Tuning a nanobody against formylmethanofuran dehydrogenase

A proline on a surface loop sits at the center of this binding site, offering a nonpolar ring to lean against and a backbone oxygen to accept a hydrogen bond. It belongs to formylmethanofuran dehydrogenase from an unclassified Candidatus Bathyarchaeota, the target for a ranked series of nanobody variants. Every structure here came from a model, and every effect on binding was computed rather than measured.

The target, which may be one domain of the protein: MIVHGDVGNEAGCYMRGGTIKIHGDAGEFAGIHMQGGEILIMGNSHGRPGASMVKGKIAICGHVSSVLPTFTIEDLREKVKICGERIEGQFYLFEGDHAEGGSGRLYISRDRNPQLRSYERYL

The starting nanobody: EVQLVESGGGLVQPGGSLTLSCAASGFLIGNADVAWYRQAPGKKRELVAFIEDDDDTKYMDSVKGRFTISRDNAKNSVYLQMNSLRAEDTAVYYCAALDLVTGRASWGQGTLVTVSS

Predicted structure:
Amino acid sequence: MIVHGDVGNEAGCYMRGGTIKIHGDAGEFAGIHMQGGEILIMGNSHGRPGASMVKGKIAICGHVSSVLPTFTIEDLREKVKICGERIEGQFYLFEGDHAEGGSGRLYISRDRNPQLRSYERYL
Amino acid sequence: EVQLVESGGGLVQPGGSLTLSCAASGFLIGNADVAWYRQAPGKKRELVAFIEDDDDTKYMDSVKGRFTISRDNAKNSVYLQMNSLRAEDTAVYYCAALDLVTGRASWGQGTLVTVSS
């Protein structure tokens, strides 16, 4: 699925597989209850992406309003492969949602999110 | 300046209880999602308990029925009541908070809990 503009809240809710590429911005709770698949947000996201996600991959190329404390930072990557694409640049890799025992992968642009720099001490 | 400070750790016998505190400064804990994590030596940090800004709670299976997370907005603090403690609960306990007003995440320095006879 390709969305050429923005989406509202809860994009990819209960997604089990496949791909969603969003050229614009997303609302809050992108990938909520996600069980698999891939969500690429080229723009900004409101808060709490990946809430209750169990598996899957979310990448946010823009600014994110917040990251849930039930996600832990795992790595700093030089690129992300998502939705059949290779996106160059530094991305924080978060794992979660740990409140669901999840092992989903949440990639967030480092350069667009200076407010997340405090997480780097845990790498 | 935004801070979280954990306290209340110590040495306790198996079957005992402890109450951990996580005191916030620089933001209102009532506007935050808050998690307790623990890390035992040589192990990966694991989530223990989670409380949303609306007081909805979740617990990891290993602590369900033994631990209770709660919030006191008047004291700007979150607590972890730990009952029926076991040797495997020995760890450094950390709190983490997401201030939903600012989007800022904070982590405390940790408080050590040792469960030993």
């Amino acid at each position: 699925m390709i969305v050429h503009g923005d989406v509202g809240n809860e994009a990819g809710c209960y997604m089990r597989g496949g791909t969603i590429k969003i050229h614009g911005d997303a609302g809050e709770f992108a990938g909520i209850h996600m069980q698999g698949g891939e969500i690429l947000i080229m723009g900004n996201s409101h808060g709490r992406p990946g809430a209750s996600m169990v598996k899957g991959k979310i990448a946010i190329c823009g600014h994110v309003s917040s990251v849930l404390p039930t996600f832990t930072i795992e790595d700093l990557r030089e690129k992300v492969k998502i939705c059949g694409e290779r996106i160059e640049g530094q991305f924080y890799l978060f794992e979660g949602d740990h409140a669901e025992g999840g092992s989903g992968r949440l990639y967030i642009s480092r350069d667009r999110n200076p407010q997340l720099r405090s997480y780097e001490r845990y790498l | 300046e935004v801070q979280l400070v954990e306290s209340g750790g110590g040495l306790v016998q198996p079957g005992g209880s402890l109450t951990l505190s996580c005191a916030a400064s620089g933001f209102l804990i009532g506007n935050a999602d808050v998690a307790w994590y623990r890390q035992a030596p040589g192990k990966k940090r694991e989530l223990v308990a989670f409380i949303e800004d609306d007081d909805d709670t979740k617990y990891m299976d290993s602590v369900k029925g033994r631990f209770t997370i709660s919030r006191d907005n008047a004291k700007n603090s979150v607590y972890l009541q730990m009952n029926s403690l076991r040797a495997e609960d020995t760890a450094v306990y950390y709190c983490a908070a997401l201030d939903l007003v600012t989007g800022r995440a904070s982590w405390g320095q940790g408080t050590l809990v040792t469960v030993s006879s």

Residues are numbered sequentially along each chain, not by an antibody scheme. In the starting model, the binder's D33, A35, Y37, F50 and L98 surrounded that proline, target P69, with Y37 hydrogen bonding to its backbone. Binder D33, K44 and K58 formed salt bridges with target R48, E74 and E100, respectively, while binder R45, A105 and W107 met a target helix carrying Y119 and Y122. Each step mutated the running best, initially this design, and was compared with it.

Step 1 combined A35Y in CDR1 with F50N in CDR2, and predicted affinity fell. Both original side chains had rested on target P69, with F50 also reaching T70. The variant could not be placed reliably. Tyrosine may have crowded the loop, or asparagine may have covered too little of it, but the pair did not separate these effects.

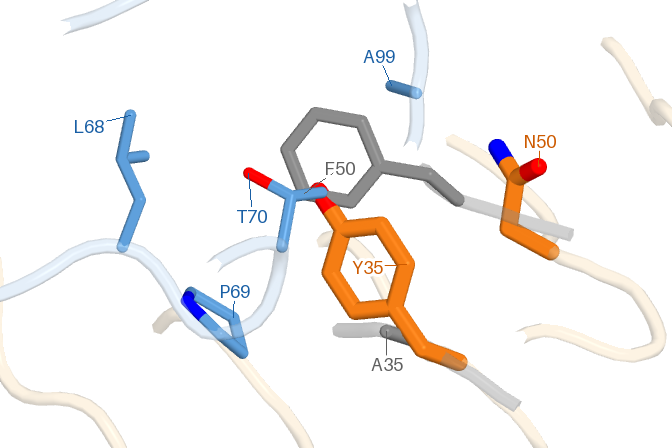
A35Y and F50N near target P69 and T70, with old side chains in gray, new ones in orange and target residues in blue. Dashes in these pictures mark polar contacts in a single prediction; some don't hold up in repeat predictions, and the text doesn't count them.

Step 2, L100W in CDR3, was expected to give a much weaker binder. The leucine had lain against target R48, and no dependable binding geometry emerged with tryptophan. Arginine's hydrocarbon stem can support a leucine, but perhaps there was no room for a broad, rigid ring.

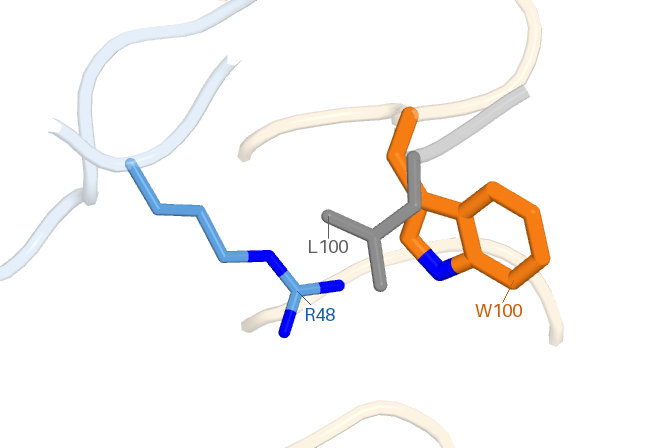
L100W beside target R48.

In step 3, the CDR3 mutation A105K was predicted to be highly damaging. Alanine had touched target Y119, whereas the lysine variant had no convincing placement. A long, charged side chain was plausibly hard to accommodate between the target's loop and helix.

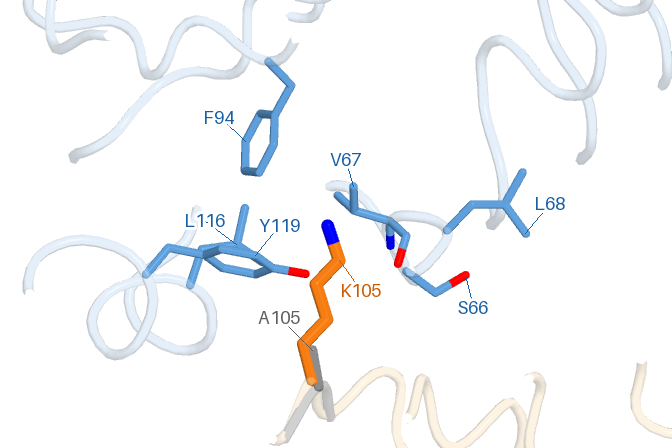
A105K laid onto the earlier design's pose, near target V67, L116 and Y119.

Step 4 made F50L in CDR2, which was predicted to destabilize the complex. Phenylalanine had covered target P69 and T70, and leucine's contacts were uncertain. Because leucine is also nonpolar, the result suggests that the ring's size or flat shape mattered.

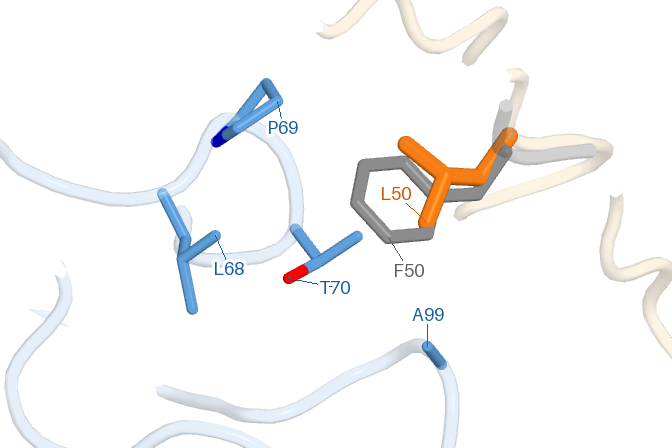
F50L with target L68, P69, T70 and A99.

Predicted affinity dropped with step 5's CDR3 mutation, L98E. The leucine had nestled against target S66 and P69. Although the variant's structure was unresolved, a likely cost was pulling a charged group out of water to face a proline ring. The starting design remained the running best.

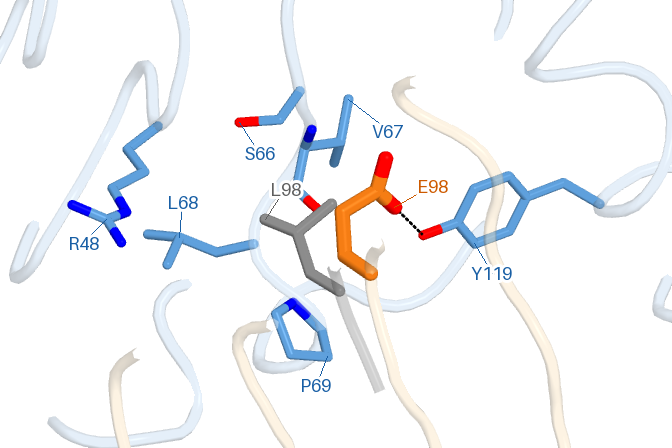
L98E among target R48, S66, P69 and Y119.

Step 6 made A105N in CDR3, and predicted affinity rose sharply. Asparagine kept alanine's contact with target Y119 and added hydrogen bonds to that tyrosine and to the backbone of target V67. Its short, neutral amide can both donate and accept hydrogen bonds, which probably let it link loop and helix where the longer, charged lysine had fared poorly. A105N was carried forward.

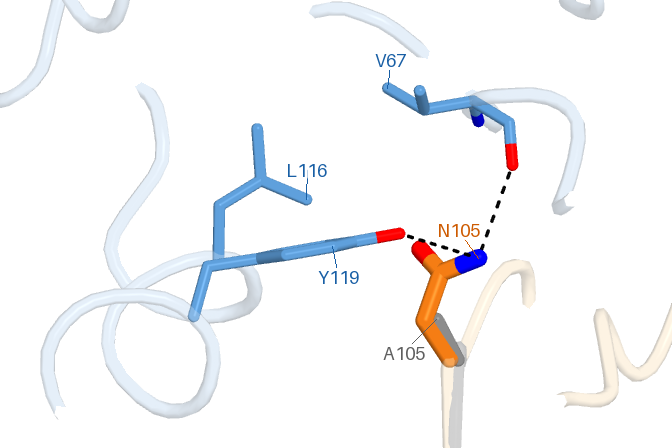
A105N with target V67, L116 and Y119.

Step 7 paired D33Y in CDR1 with F50W in CDR2 and was predicted to destabilize the complex greatly. Tyrosine exchanged the salt bridge to target R48 for a hydrogen bond and lay against L68 and P69. Tryptophan kept target T70 and reached A99 but left P69, and the salt bridge from binder K58 to target E100 disappeared. The larger rings may have shifted the fit, though neither could be blamed individually.

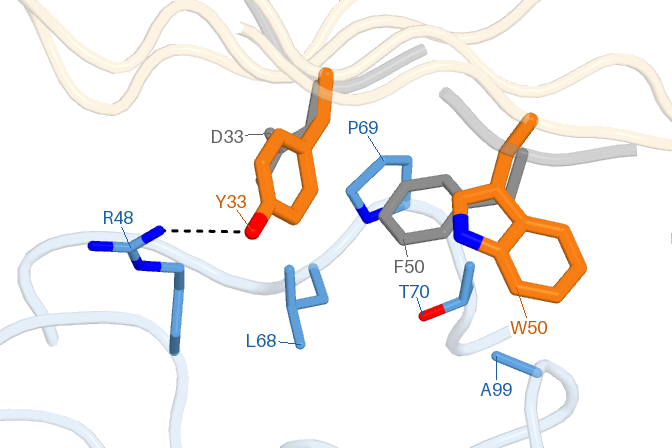
D33Y and F50W around target R48, P69, T70 and A99.

Step 8 changed the same positions with D33F and F50E, giving what was expected to be a far weaker binder. It removed both the charge that had paired with target R48 and the ring that had covered P69 and T70. The model was too uncertain to show what replaced those contacts.

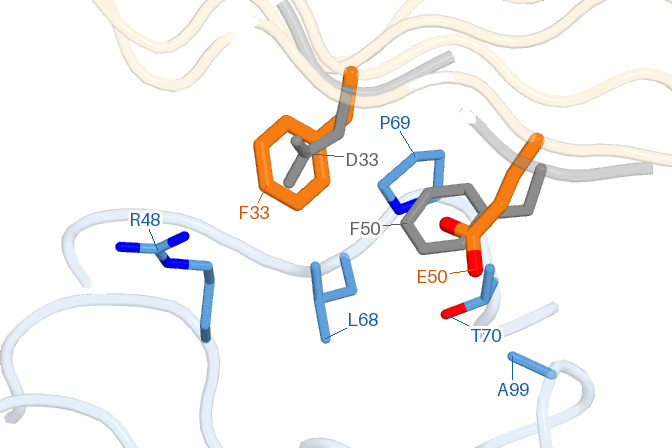
D33F and F50E near target R48, P69 and T70.

In step 9, D33E and L98Q together made predicted affinity fall steeply. Both original residues had bordered target P69, and the variant found no trustworthy arrangement. Glutamate kept the charge but lengthened the side chain, while glutamine made a nonpolar contact polar. Either could have been responsible.

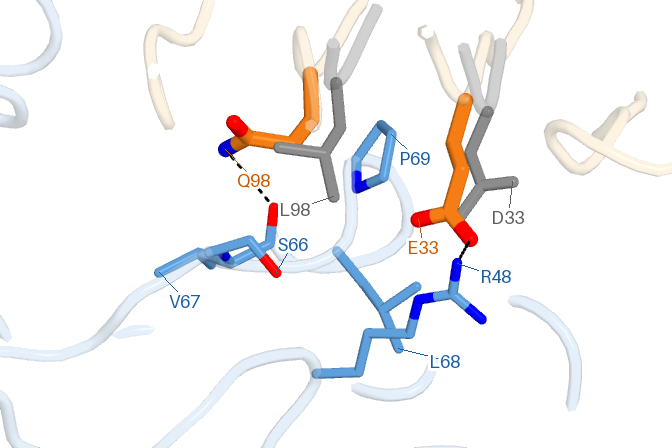
D33E and L98Q near target R48, S66 and P69.

Step 10 repeated L98E, now alongside N105, and was predicted to be severely damaging. Once again, giving up leucine's packing against target S66 and P69 left no reliable model. The hydrogen bonds from binder N105 apparently could not offset a charge here.

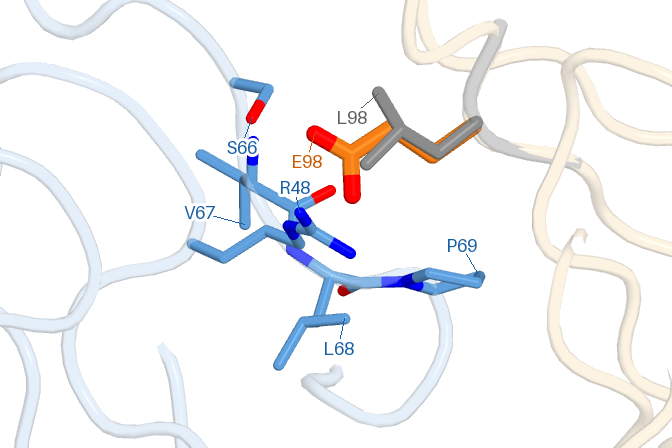
L98E laid onto the earlier design's pose, with target R48, S66 and P69.

Step 11 added a methyl group to CDR3 through G103A, and the variant was expected to bind much more weakly. Glycine and alanine both only grazed target S65 and S66, so the contacts did not explain the loss. Possibly the CDR needed a backbone shape that glycine adopts more easily.

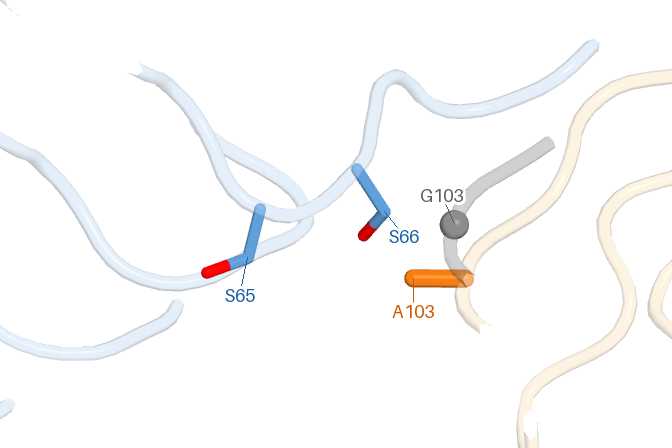
G103A beside target S65 and S66.

With L100M in step 12, predicted affinity declined. Methionine lay against target R48 just as leucine had, leaving no obvious cause in the contacts. Its more flexible chain may have been costlier to hold still.

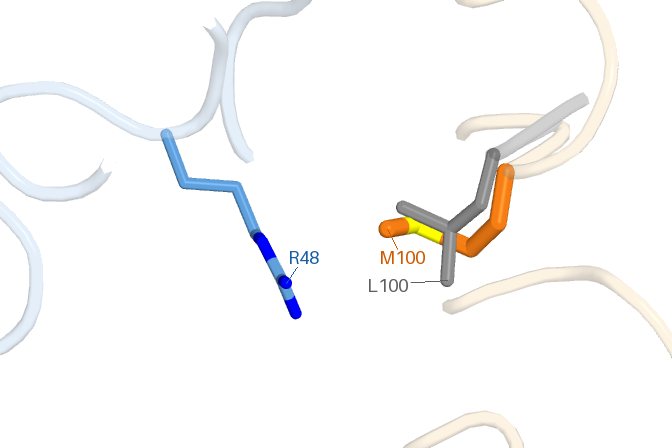
L100M next to target R48.

Step 13, A97I at the base of CDR3, was predicted to be strongly destabilizing. Alanine had only brushed target P69, and the isoleucine variant could not be positioned with confidence. A branched side chain may have crowded either the interface or the nanobody's own loop.

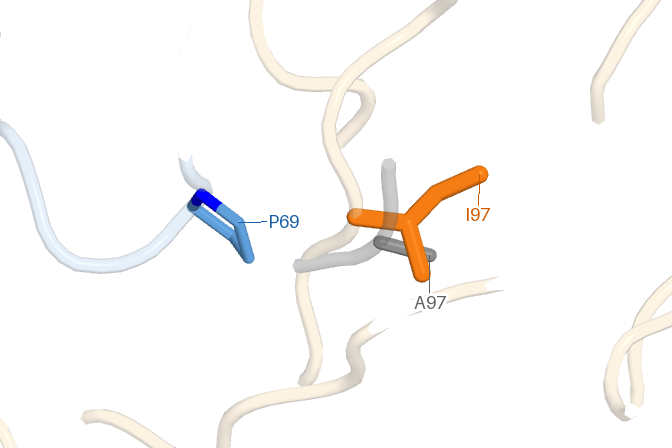
A97I laid onto the earlier design's pose, near target P69.

Step 14 brought D53N and K58V into CDR2, a combination predicted to be advantageous. Binder D53 had made no consistent contact, and asparagine only skimmed target R48. Valine gave up lysine's salt bridge with target E100 and settled against target A99, which binder M60 now touched too. Exposed salt bridges often contribute little, so nonpolar packing may have been a good trade, though neither mutation was tested alone. Both joined the running best.

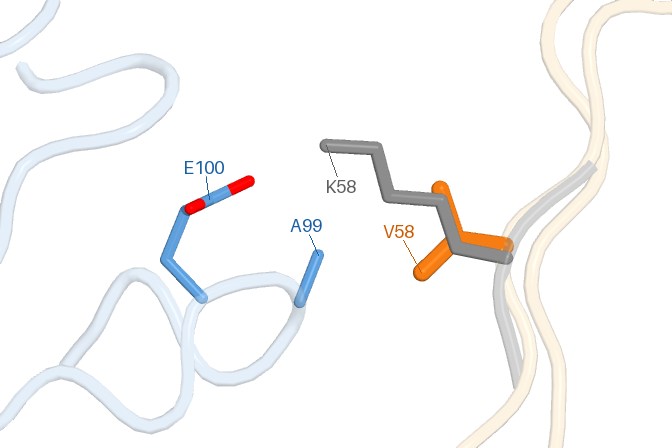
K58V with target A99 and E100.

Step 15 made D33L in CDR1 and was expected to yield a stronger binder. Leucine lost the salt bridge to target R48 but stayed against P69, and binder R45 regained a contact with target Y122 that had lapsed since the start. The proline ring probably suited a medium-sized nonpolar neighbor better than a partly buried charge. The bulkier tyrosine and phenylalanine had been tried only with mutations of F50, so their own effects remained unknown. D33L was kept.

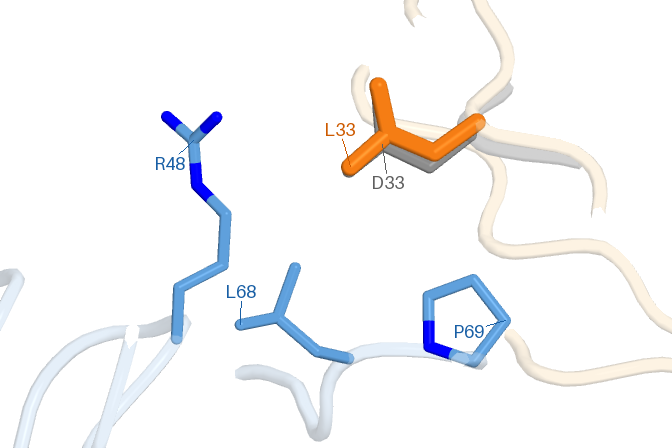
D33L with target R48, L68 and P69.

Step 16 combined V58L in CDR2 with A97W in CDR3, and predicted affinity plunged. Valine had rested on target A99 and alanine had lightly touched P69, but the new contacts could not be established. Crowding by tryptophan would agree with the A97I result, although leucine may also have contributed.

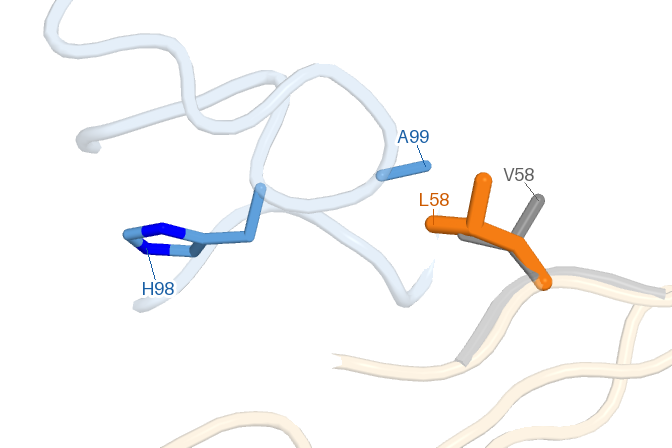
V58L laid onto the earlier design's pose, beside target H98 and A99.

Step 17 tried V58F alone, which was expected to make a weaker binder. Phenylalanine met target A99 as valine had, so the contacts offered no clear explanation beyond extra bulk finding no new partner. Valine stayed.

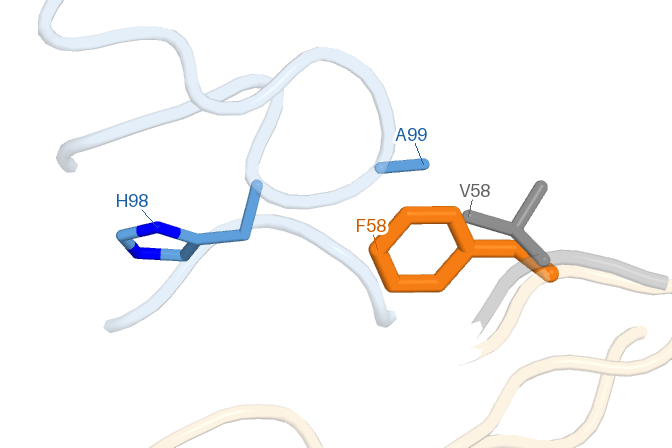
V58F beside target H98 and A99.

The overall best was the design from step 15, carrying D33L, D53N, K58V and A105N. Its interface was modelled with confidence, and it was expected to be a far stronger binder than the start.

Its sequence: EVQLVESGGGLVQPGGSLTLSCAASGFLIGNALVAWYRQAPGKKRELVAFIENDDDTVYMDSVKGRFTISRDNAKNSVYLQMNSLRAEDTAVYYCAALDLVTGRNSWGQGTLVTVSS

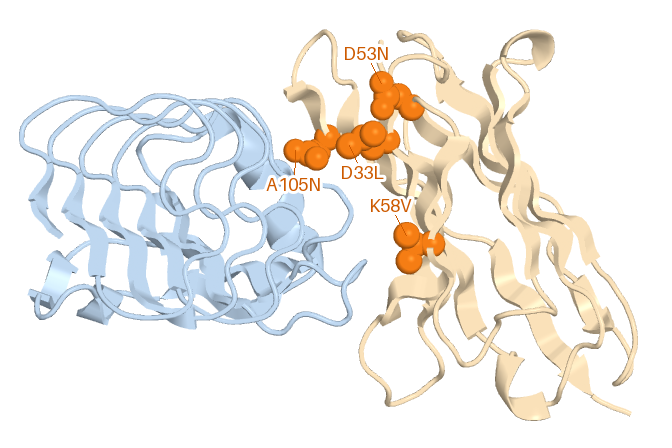
The whole final complex, with the target in pale blue, the binder in pale orange and the side chains that differ from the start as orange spheres.

For this target, the predictions favor a close nonpolar fit around P69, supplied by leucines at binder positions 33 and 98 and phenylalanine at 50. They also favor asparagine at binder position 105, the source of the one large gain, where it hydrogen bonded to target Y119 and the V67 backbone. Toward the edges, they favor binder L100 against target R48 and a compact V58 against target A99, the latter introduced together with N53.

The framework supplied the rest of the modelled interface, although these positions were never varied. Binder Y37 bonded to the backbone of target P69, K44 paired with target E74, L47 covered target H98 and A99, and R45 and W107 met the target's helical tyrosines.

The predictions argue against a negative charge at binder position 98, lysine at 105, replacing F50 or L100, an aromatic ring at 58, and added bulk at A97 or G103. They also suggest that a salt bridge need not be preserved for its own sake, since the best design had nonpolar side chains at binder positions 33 and 58, where the start had charged ones.